# Reading a nanobody interface on a SnoaL-like protein

The surface we are looking at is built from two helical stretches, a few strand residues and the loops beside them, and it mixes acidic, polar and hydrophobic side chains. It belongs to a SnoaL-like domain-containing protein from Actinomycetes, and the binder covering it is a nanobody. Every structure and every verdict on binding here comes from computation, with no experiment behind it.

Here is the target: MTQSNDTLFREFVEAFNTKDADRLAPYLHPDVVFHAYGDERVRGLDAVLDVWRGVFGTFAEIRFATVHQAVDGDVVIAEQVHGLGLPGRPVASVMNMAIYEIRDGRIAAWRDYTNPQYASTLVSG

And here is the starting nanobody: QLQLVESGGGLVQAGGSMRLSCAASRNIDNYAMGWHRQAPGKQRELVAKIVVDITTYADSVKGRFTISRDNTKNTVYLQMNSLKVEDTAVYYCAAQTLVSWRRYWGQGTQVTVSS

Predicted starting complex, target first:
Amino acid sequence: MTQSNDTLFREFVEAFNTKDADRLAPYLHPDVVFHAYGDERVRGLDAVLDVWRGVFGTFAEIRFATVHQAVDGDVVIAEQVHGLGLPGRPVASVMNMAIYEIRDGRIAAWRDYTNPQYASTLVSG
Amino acid sequence: QLQLVESGGGLVQAGGSMRLSCAASRNIDNYAMGWHRQAPGKQRELVAKIVVDITTYADSVKGRFTISRDNTKNTVYLQMNSLKVEDTAVYYCAAQTLVSWRRYWGQGTQVTVSS
């Protein structure tokens, strides 16, 4: 049975919820590019994993849940709620939209769209 | 681009104290700031992190090291007391934006603890 891009992305989200950056590696292309809108691109698997190691080391609680997911060929578009809790603080609900491009069965581009000022306020709160 | 420059490293006797500084090239209010270290032949490890007013420490340094920040000076500090030979490492400042998750590293400063 061929793994669909829909299933691939759902497994990727489940890997996030383990808070283990090494669990993300199988889902990411070696040449992956992560881009949060308004900031510089992060290029390459090691650099992208380093980003998420930092995130996982910051939050005591991470709960990513997909609200809507659409697949158009090699593109996945997802609306998510990112539950993010700093140590000793309530979990903040941050709304997220992102686009993922799949190449060779792995995420090769990841474009993240969030209101960064509002998200920071919710998390730090 | 955020640039991070560490200073304050050097040679110190076991039992001594040392303070590291990390100067950031821009405002750090929206950053998670931290110190990591890498001893020869070992993987880089987290030493201390500060996010807002929340601090986190590796078990090996708890009670001996204190992270702090002065956002008006865009500077993060690591106060290291009761130093041990096993604290010998290159210490790296790290920053991560809370809004776009981009991660930045300094070039490191050497800390050598002699017996």

Numbering runs sequentially along each chain, without an antibody scheme. Each step makes one or more replacements in the parent, meaning the best design so far.

## CDR2, CDR3 and the target helices

We begin with I54W, S100P and R102W together, and the variant ranks lower than the parent. In the parent, I54 rests against target L86, P87 and R89, S100 hydrogen-bonds to target D39, and R102 forms a salt bridge with target E40. The variant cannot be placed reliably. Proline removes a hydroxyl and the tryptophans add bulk, but we cannot say which matters.

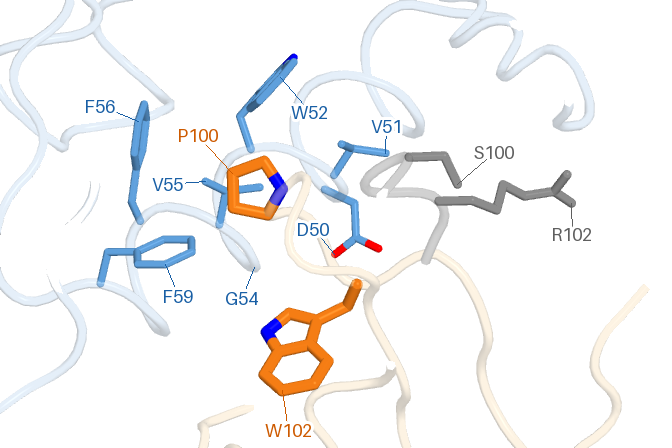
R102W and S100P, with the variant laid onto the parent's pose, show old side chains in gray, new ones in orange, and target residues including W52, V55 and F59 in blue. Dashes in these pictures mark polar contacts in a single prediction; some don't hold up in repeat predictions, and the text doesn't count them.

R103T, on its own, scores far below the parent. The arginine lies against target G54, where the lack of a side chain leaves the helix surface exposed. A short, branched threonine may be unable to cover that patch, though we have no dependable pose to check.

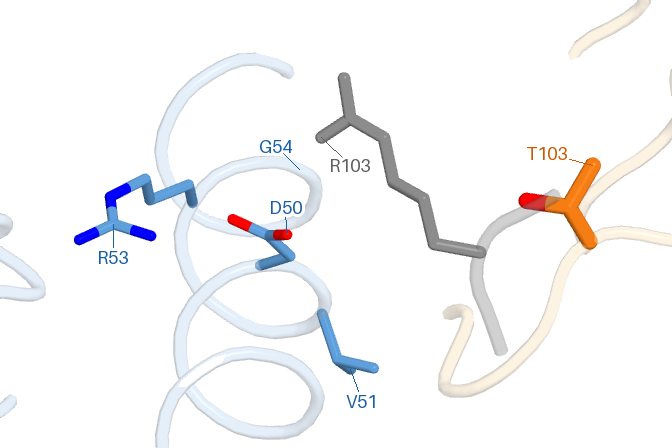
R103T appears with target D50, V51, R53 and G54.

In CDR2, V52I reduces predicted binding. The binder's valine sits against target S124, and isoleucine adds just one carbon. Perhaps space is tight, but the variant's placement is uncertain and the contacts do not settle it.

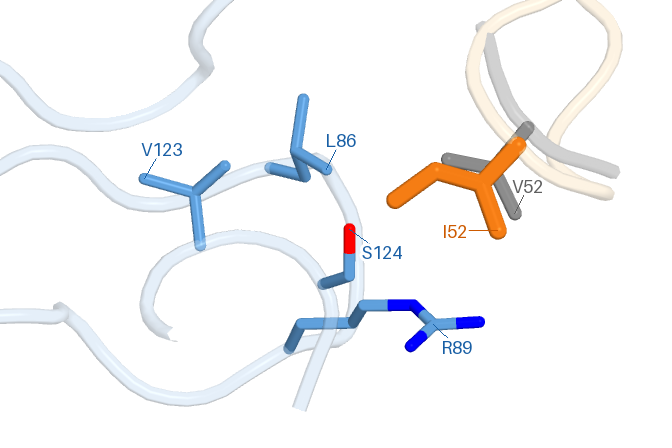
V52I is drawn with target L86, R89, V123 and S124.

Back in CDR3, L98F is inferior by the score. The leucine only grazes target S120 and S124, so you might imagine room for something larger. Yet phenylalanine yields no trustworthy pose, suggesting that a rigid ring fits poorly here.

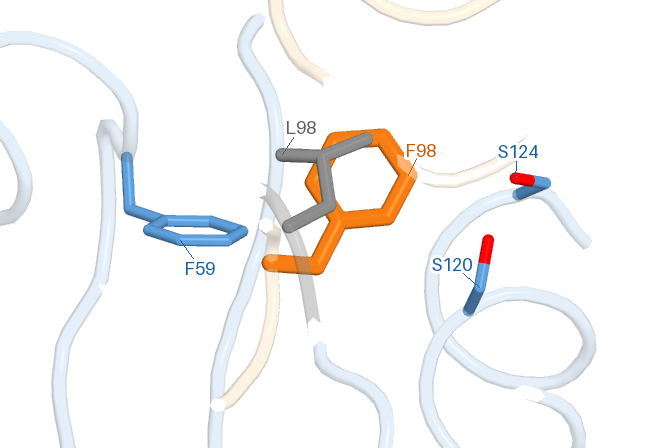
L98F appears with target F59, S120 and S124.

Now take L98T, V99Y and S100F together: by the model, this variant is less likely to bind. Besides changing the leucine, it puts rings where V99 meets target P116 and S120 and where S100 bonds to target D39. Crowding or the missing hydroxyl could contribute, but no clear pose emerges. Our parent is still the starting design.

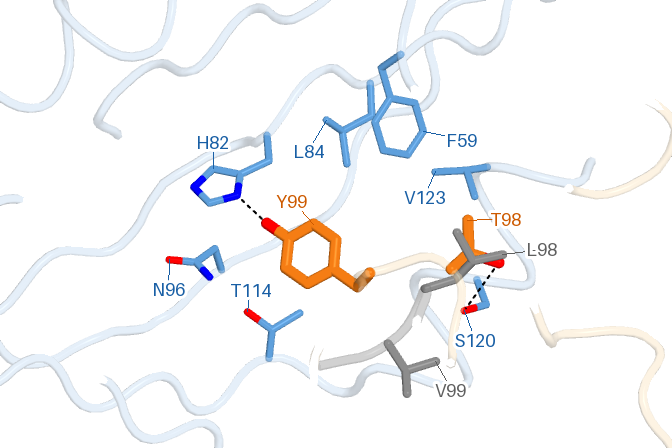
V99Y and L98T are shown among target residues including F59, L84, S120 and V123.

## Around the acidic loop

T97S ranks higher and becomes the parent. The threonine only brushes target D39, and the serine has no persistent target contact, while binder V52 loses its packing against target S124. These contacts do not explain the gain. Removing a branched side chain might let CDR3 settle differently.

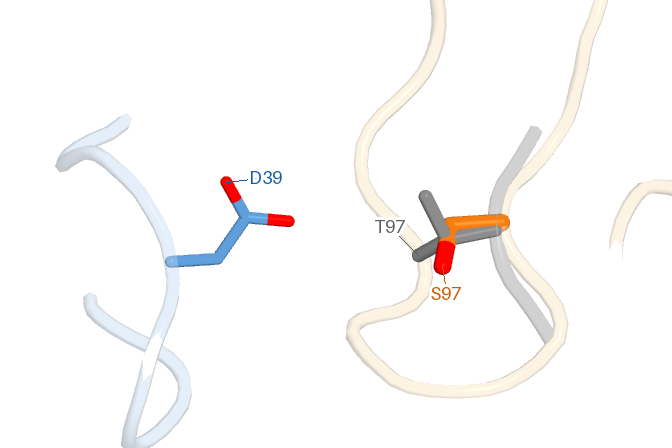
T97S is drawn with target D39.

With R102G, predicted binding is essentially unchanged. The salt bridge to target E40 disappears, and glycine scarcely reaches target D39. Elsewhere, binder L98, V99 and W101 gain packing against target L86, S120 and F34, respectively, while binder I54 leaves target R89. Either the salt bridge is worth little or the new packing offsets its loss. The parent keeps its arginine.

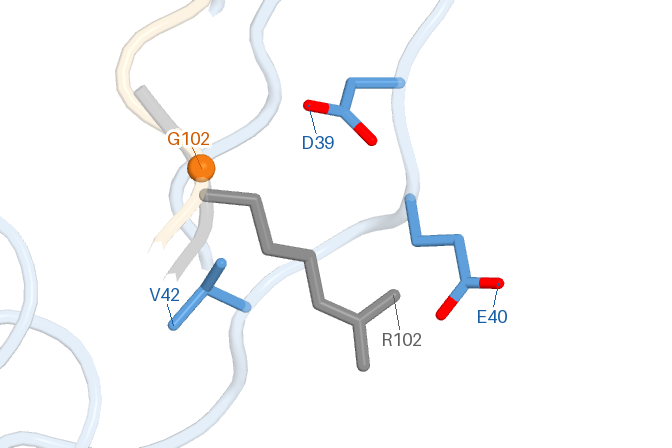
R102G appears with target D39, E40 and V42.

L98K ranks far lower. In this parent, the leucine lies against target V123, a hydrophobic partner. The lysine variant has no reliable pose, and a reasonable inference is that a charge is costly in these surroundings.

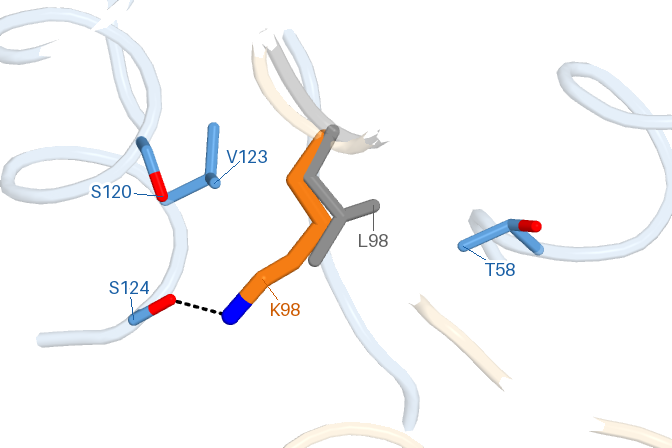
L98K is shown with target T58, S120, V123 and S124.

The combination of N30D, L98D and Y104W sharply reduces predicted binding. Binder N30 and Y104 make only glancing contact with target S120 and D39, respectively, whereas L98 has that packing against target V123. The aspartate at 98 is a natural suspect, but with simultaneous replacements and an uncertain pose, we cannot assign blame.

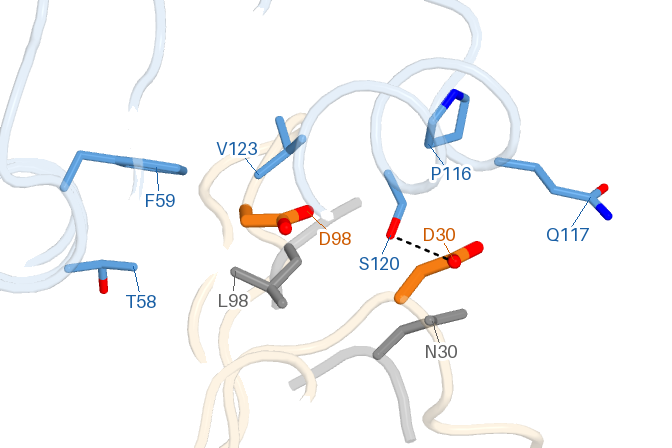
L98D and N30D appear with target residues including F59, P116, S120 and V123.

R102N scores above the parent, so we carry it forward alongside T97S. Asparagine gives up the salt bridge, but it packs against target D39 and hydrogen-bonds to both D39 and the backbone of E40. Binder Q1 also engages target E40, and V99 gains contact with target S120, while I54 loses target R89. Since glycine here merely ties with arginine, the advantage plausibly comes from a compact amide matching the loop's hydrogen-bonding groups. Notice that an acidic patch need not favor a positive partner.

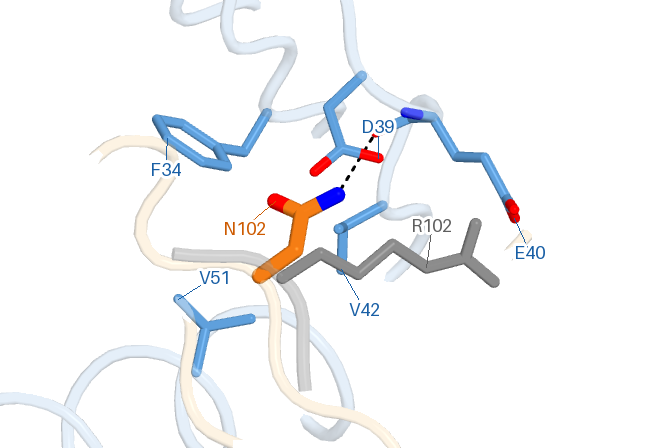
R102N is drawn with target F34, D39, E40, V42 and V51.

## CDR1 and the polar contacts

N30S ranks about level with the parent, which stays as it is. The asparagine hydrogen-bonds to target S120, whereas the shorter serine finds no lasting partner. That bond apparently adds little, perhaps because water can satisfy the same groups.

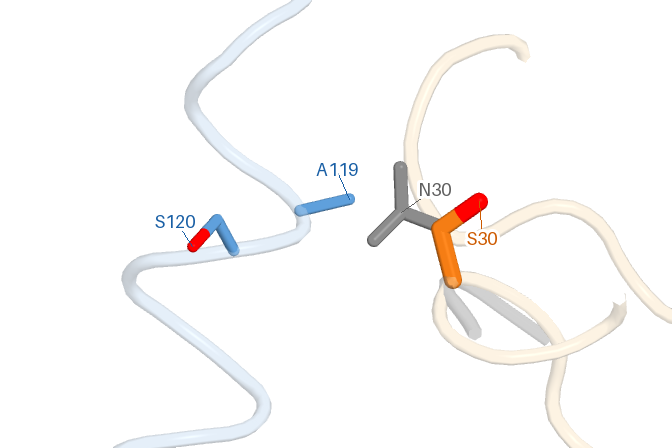
N30S appears with target A119 and S120.

Also in CDR1, R26T leaves predicted binding about the same and is not kept. The arginine only skims target D39, and threonine makes no stable contact, so there seems to be little to lose.

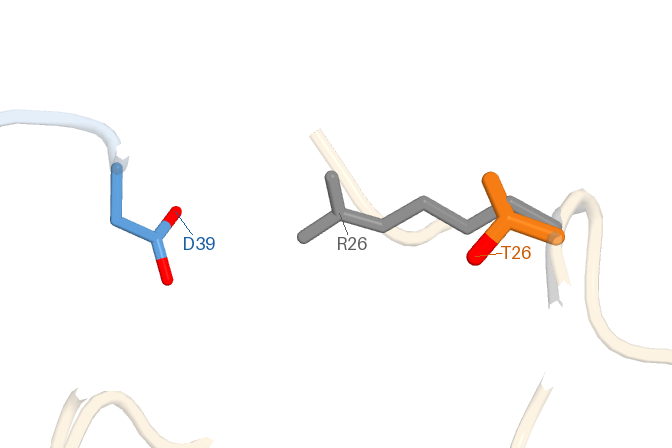
R26T is shown with target D39.

Over in CDR3, Y104A scores roughly even with the parent. Alanine removes both the ring and its hydroxyl's hydrogen bond to target D39. Binder S100 and N102 also bond to that aspartate, which may make the tyrosine dispensable. The parent nevertheless retains Y104.

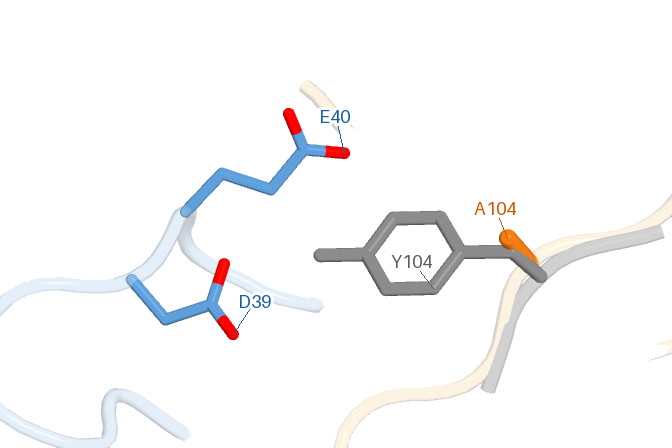
Y104A is drawn with target D39 and E40.

## The hydrophobic patch

L98N is far inferior by the score. The leucine now packs against target L86, while asparagine merely brushes target S120. Binder K49, V52 and I54 gain packing against target T58, S124 and L86, respectively, but W101 loses target F34. Asparagine is close to leucine in size, so this points to a need for nonpolar character, and the earlier phenylalanine result suggests that shape matters too.

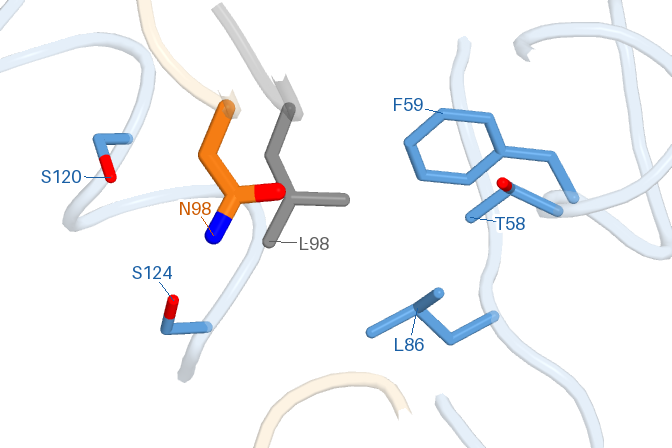
L98N appears with target T58, F59, L86, S120 and S124.

W101N makes the design much less likely to bind, by the model. The tryptophan nestles among target F34, W52, V55, F59 and L84. A small polar amide presumably cannot fill that hydrophobic space, and the variant has no convincing pose.

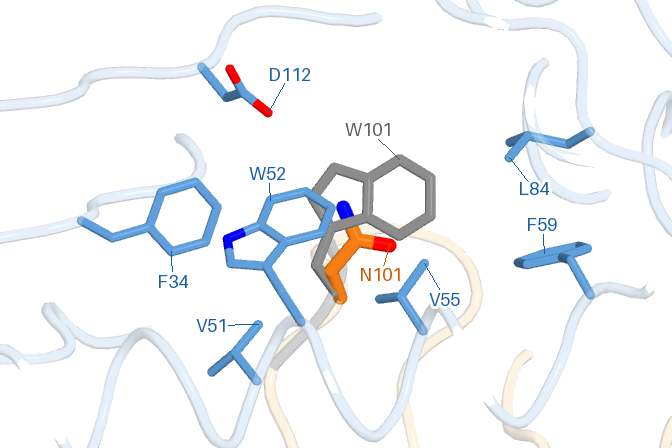
W101N is shown among target residues including F34, W52, V55, F59 and L84.

Now take I54S, V99S and W101F together: predicted binding is improved, and all three are kept. Binder S54 preserves the contact with target P87, and S99 those with target P116 and S120. F101 gives up target F34 but still meets W52, V55, F59 and L84, while binder Q96 gains packing against target T58. Smaller side chains may let the loops seat more comfortably, though no single replacement can take the credit.

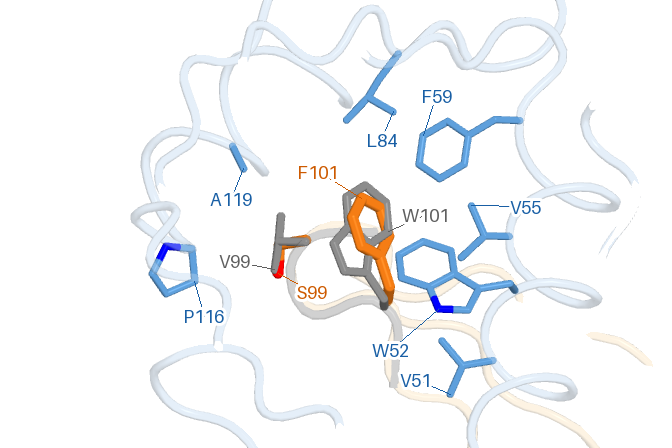
W101F and V99S appear with target residues including W52, V55, F59, L84 and P116.

## The interface as a whole

That variant is the best of the series. It carries I54S, T97S, V99S, W101F and R102N, ranks far above the start, and has a confidently predicted interface.

Here is its sequence: QLQLVESGGGLVQAGGSMRLSCAASRNIDNYAMGWHRQAPGKQRELVAKIVVDSTTYADSVKGRFTISRDNTKNTVYLQMNSLKVEDTAVYYCAAQSLSSFNRYWGQGTQVTVSS

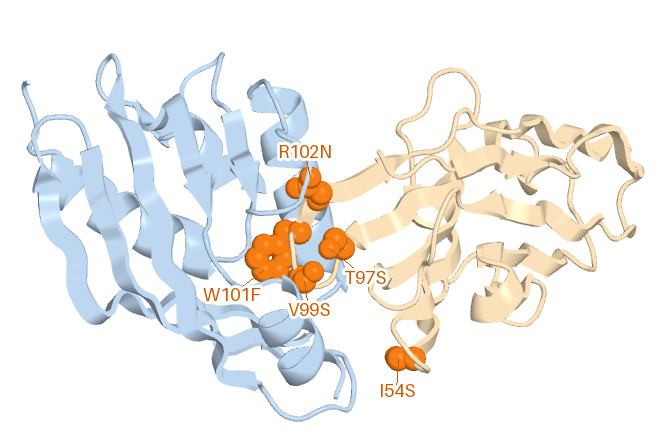
The whole final complex shows the target in pale blue and the binder in pale orange, with side chains that differ from the start as orange spheres.

So what does this target want? The predictions favor an interface carried mainly by CDR3. They favor an aromatic ring at binder position 101, against target W52, V55, F59 and L84, and leucine at 98, which ends up against target F59 and L86. At 102 they prefer asparagine, hydrogen-bonded to the target's acidic loop. At 103 they prefer arginine to threonine, with the long side chain lying along target D50, V51 and G54.

Around those positions, serine is favored over threonine at binder 97 and is accommodated at 54 and 99, at least alongside F101. Binder Q96, S100 and W105 supply hydrogen bonds, but none is tested alone. Positions 26, 30 and 104 tolerate the smaller residues tried.

The predictions argue against a polar or charged residue at binder 98, a small polar one at 101, and extra bulk at 52 or 98. They favor keeping the hydrophobic patch covered with side chains that fit it, and meeting the acidic loop with compact hydrogen-bonding groups.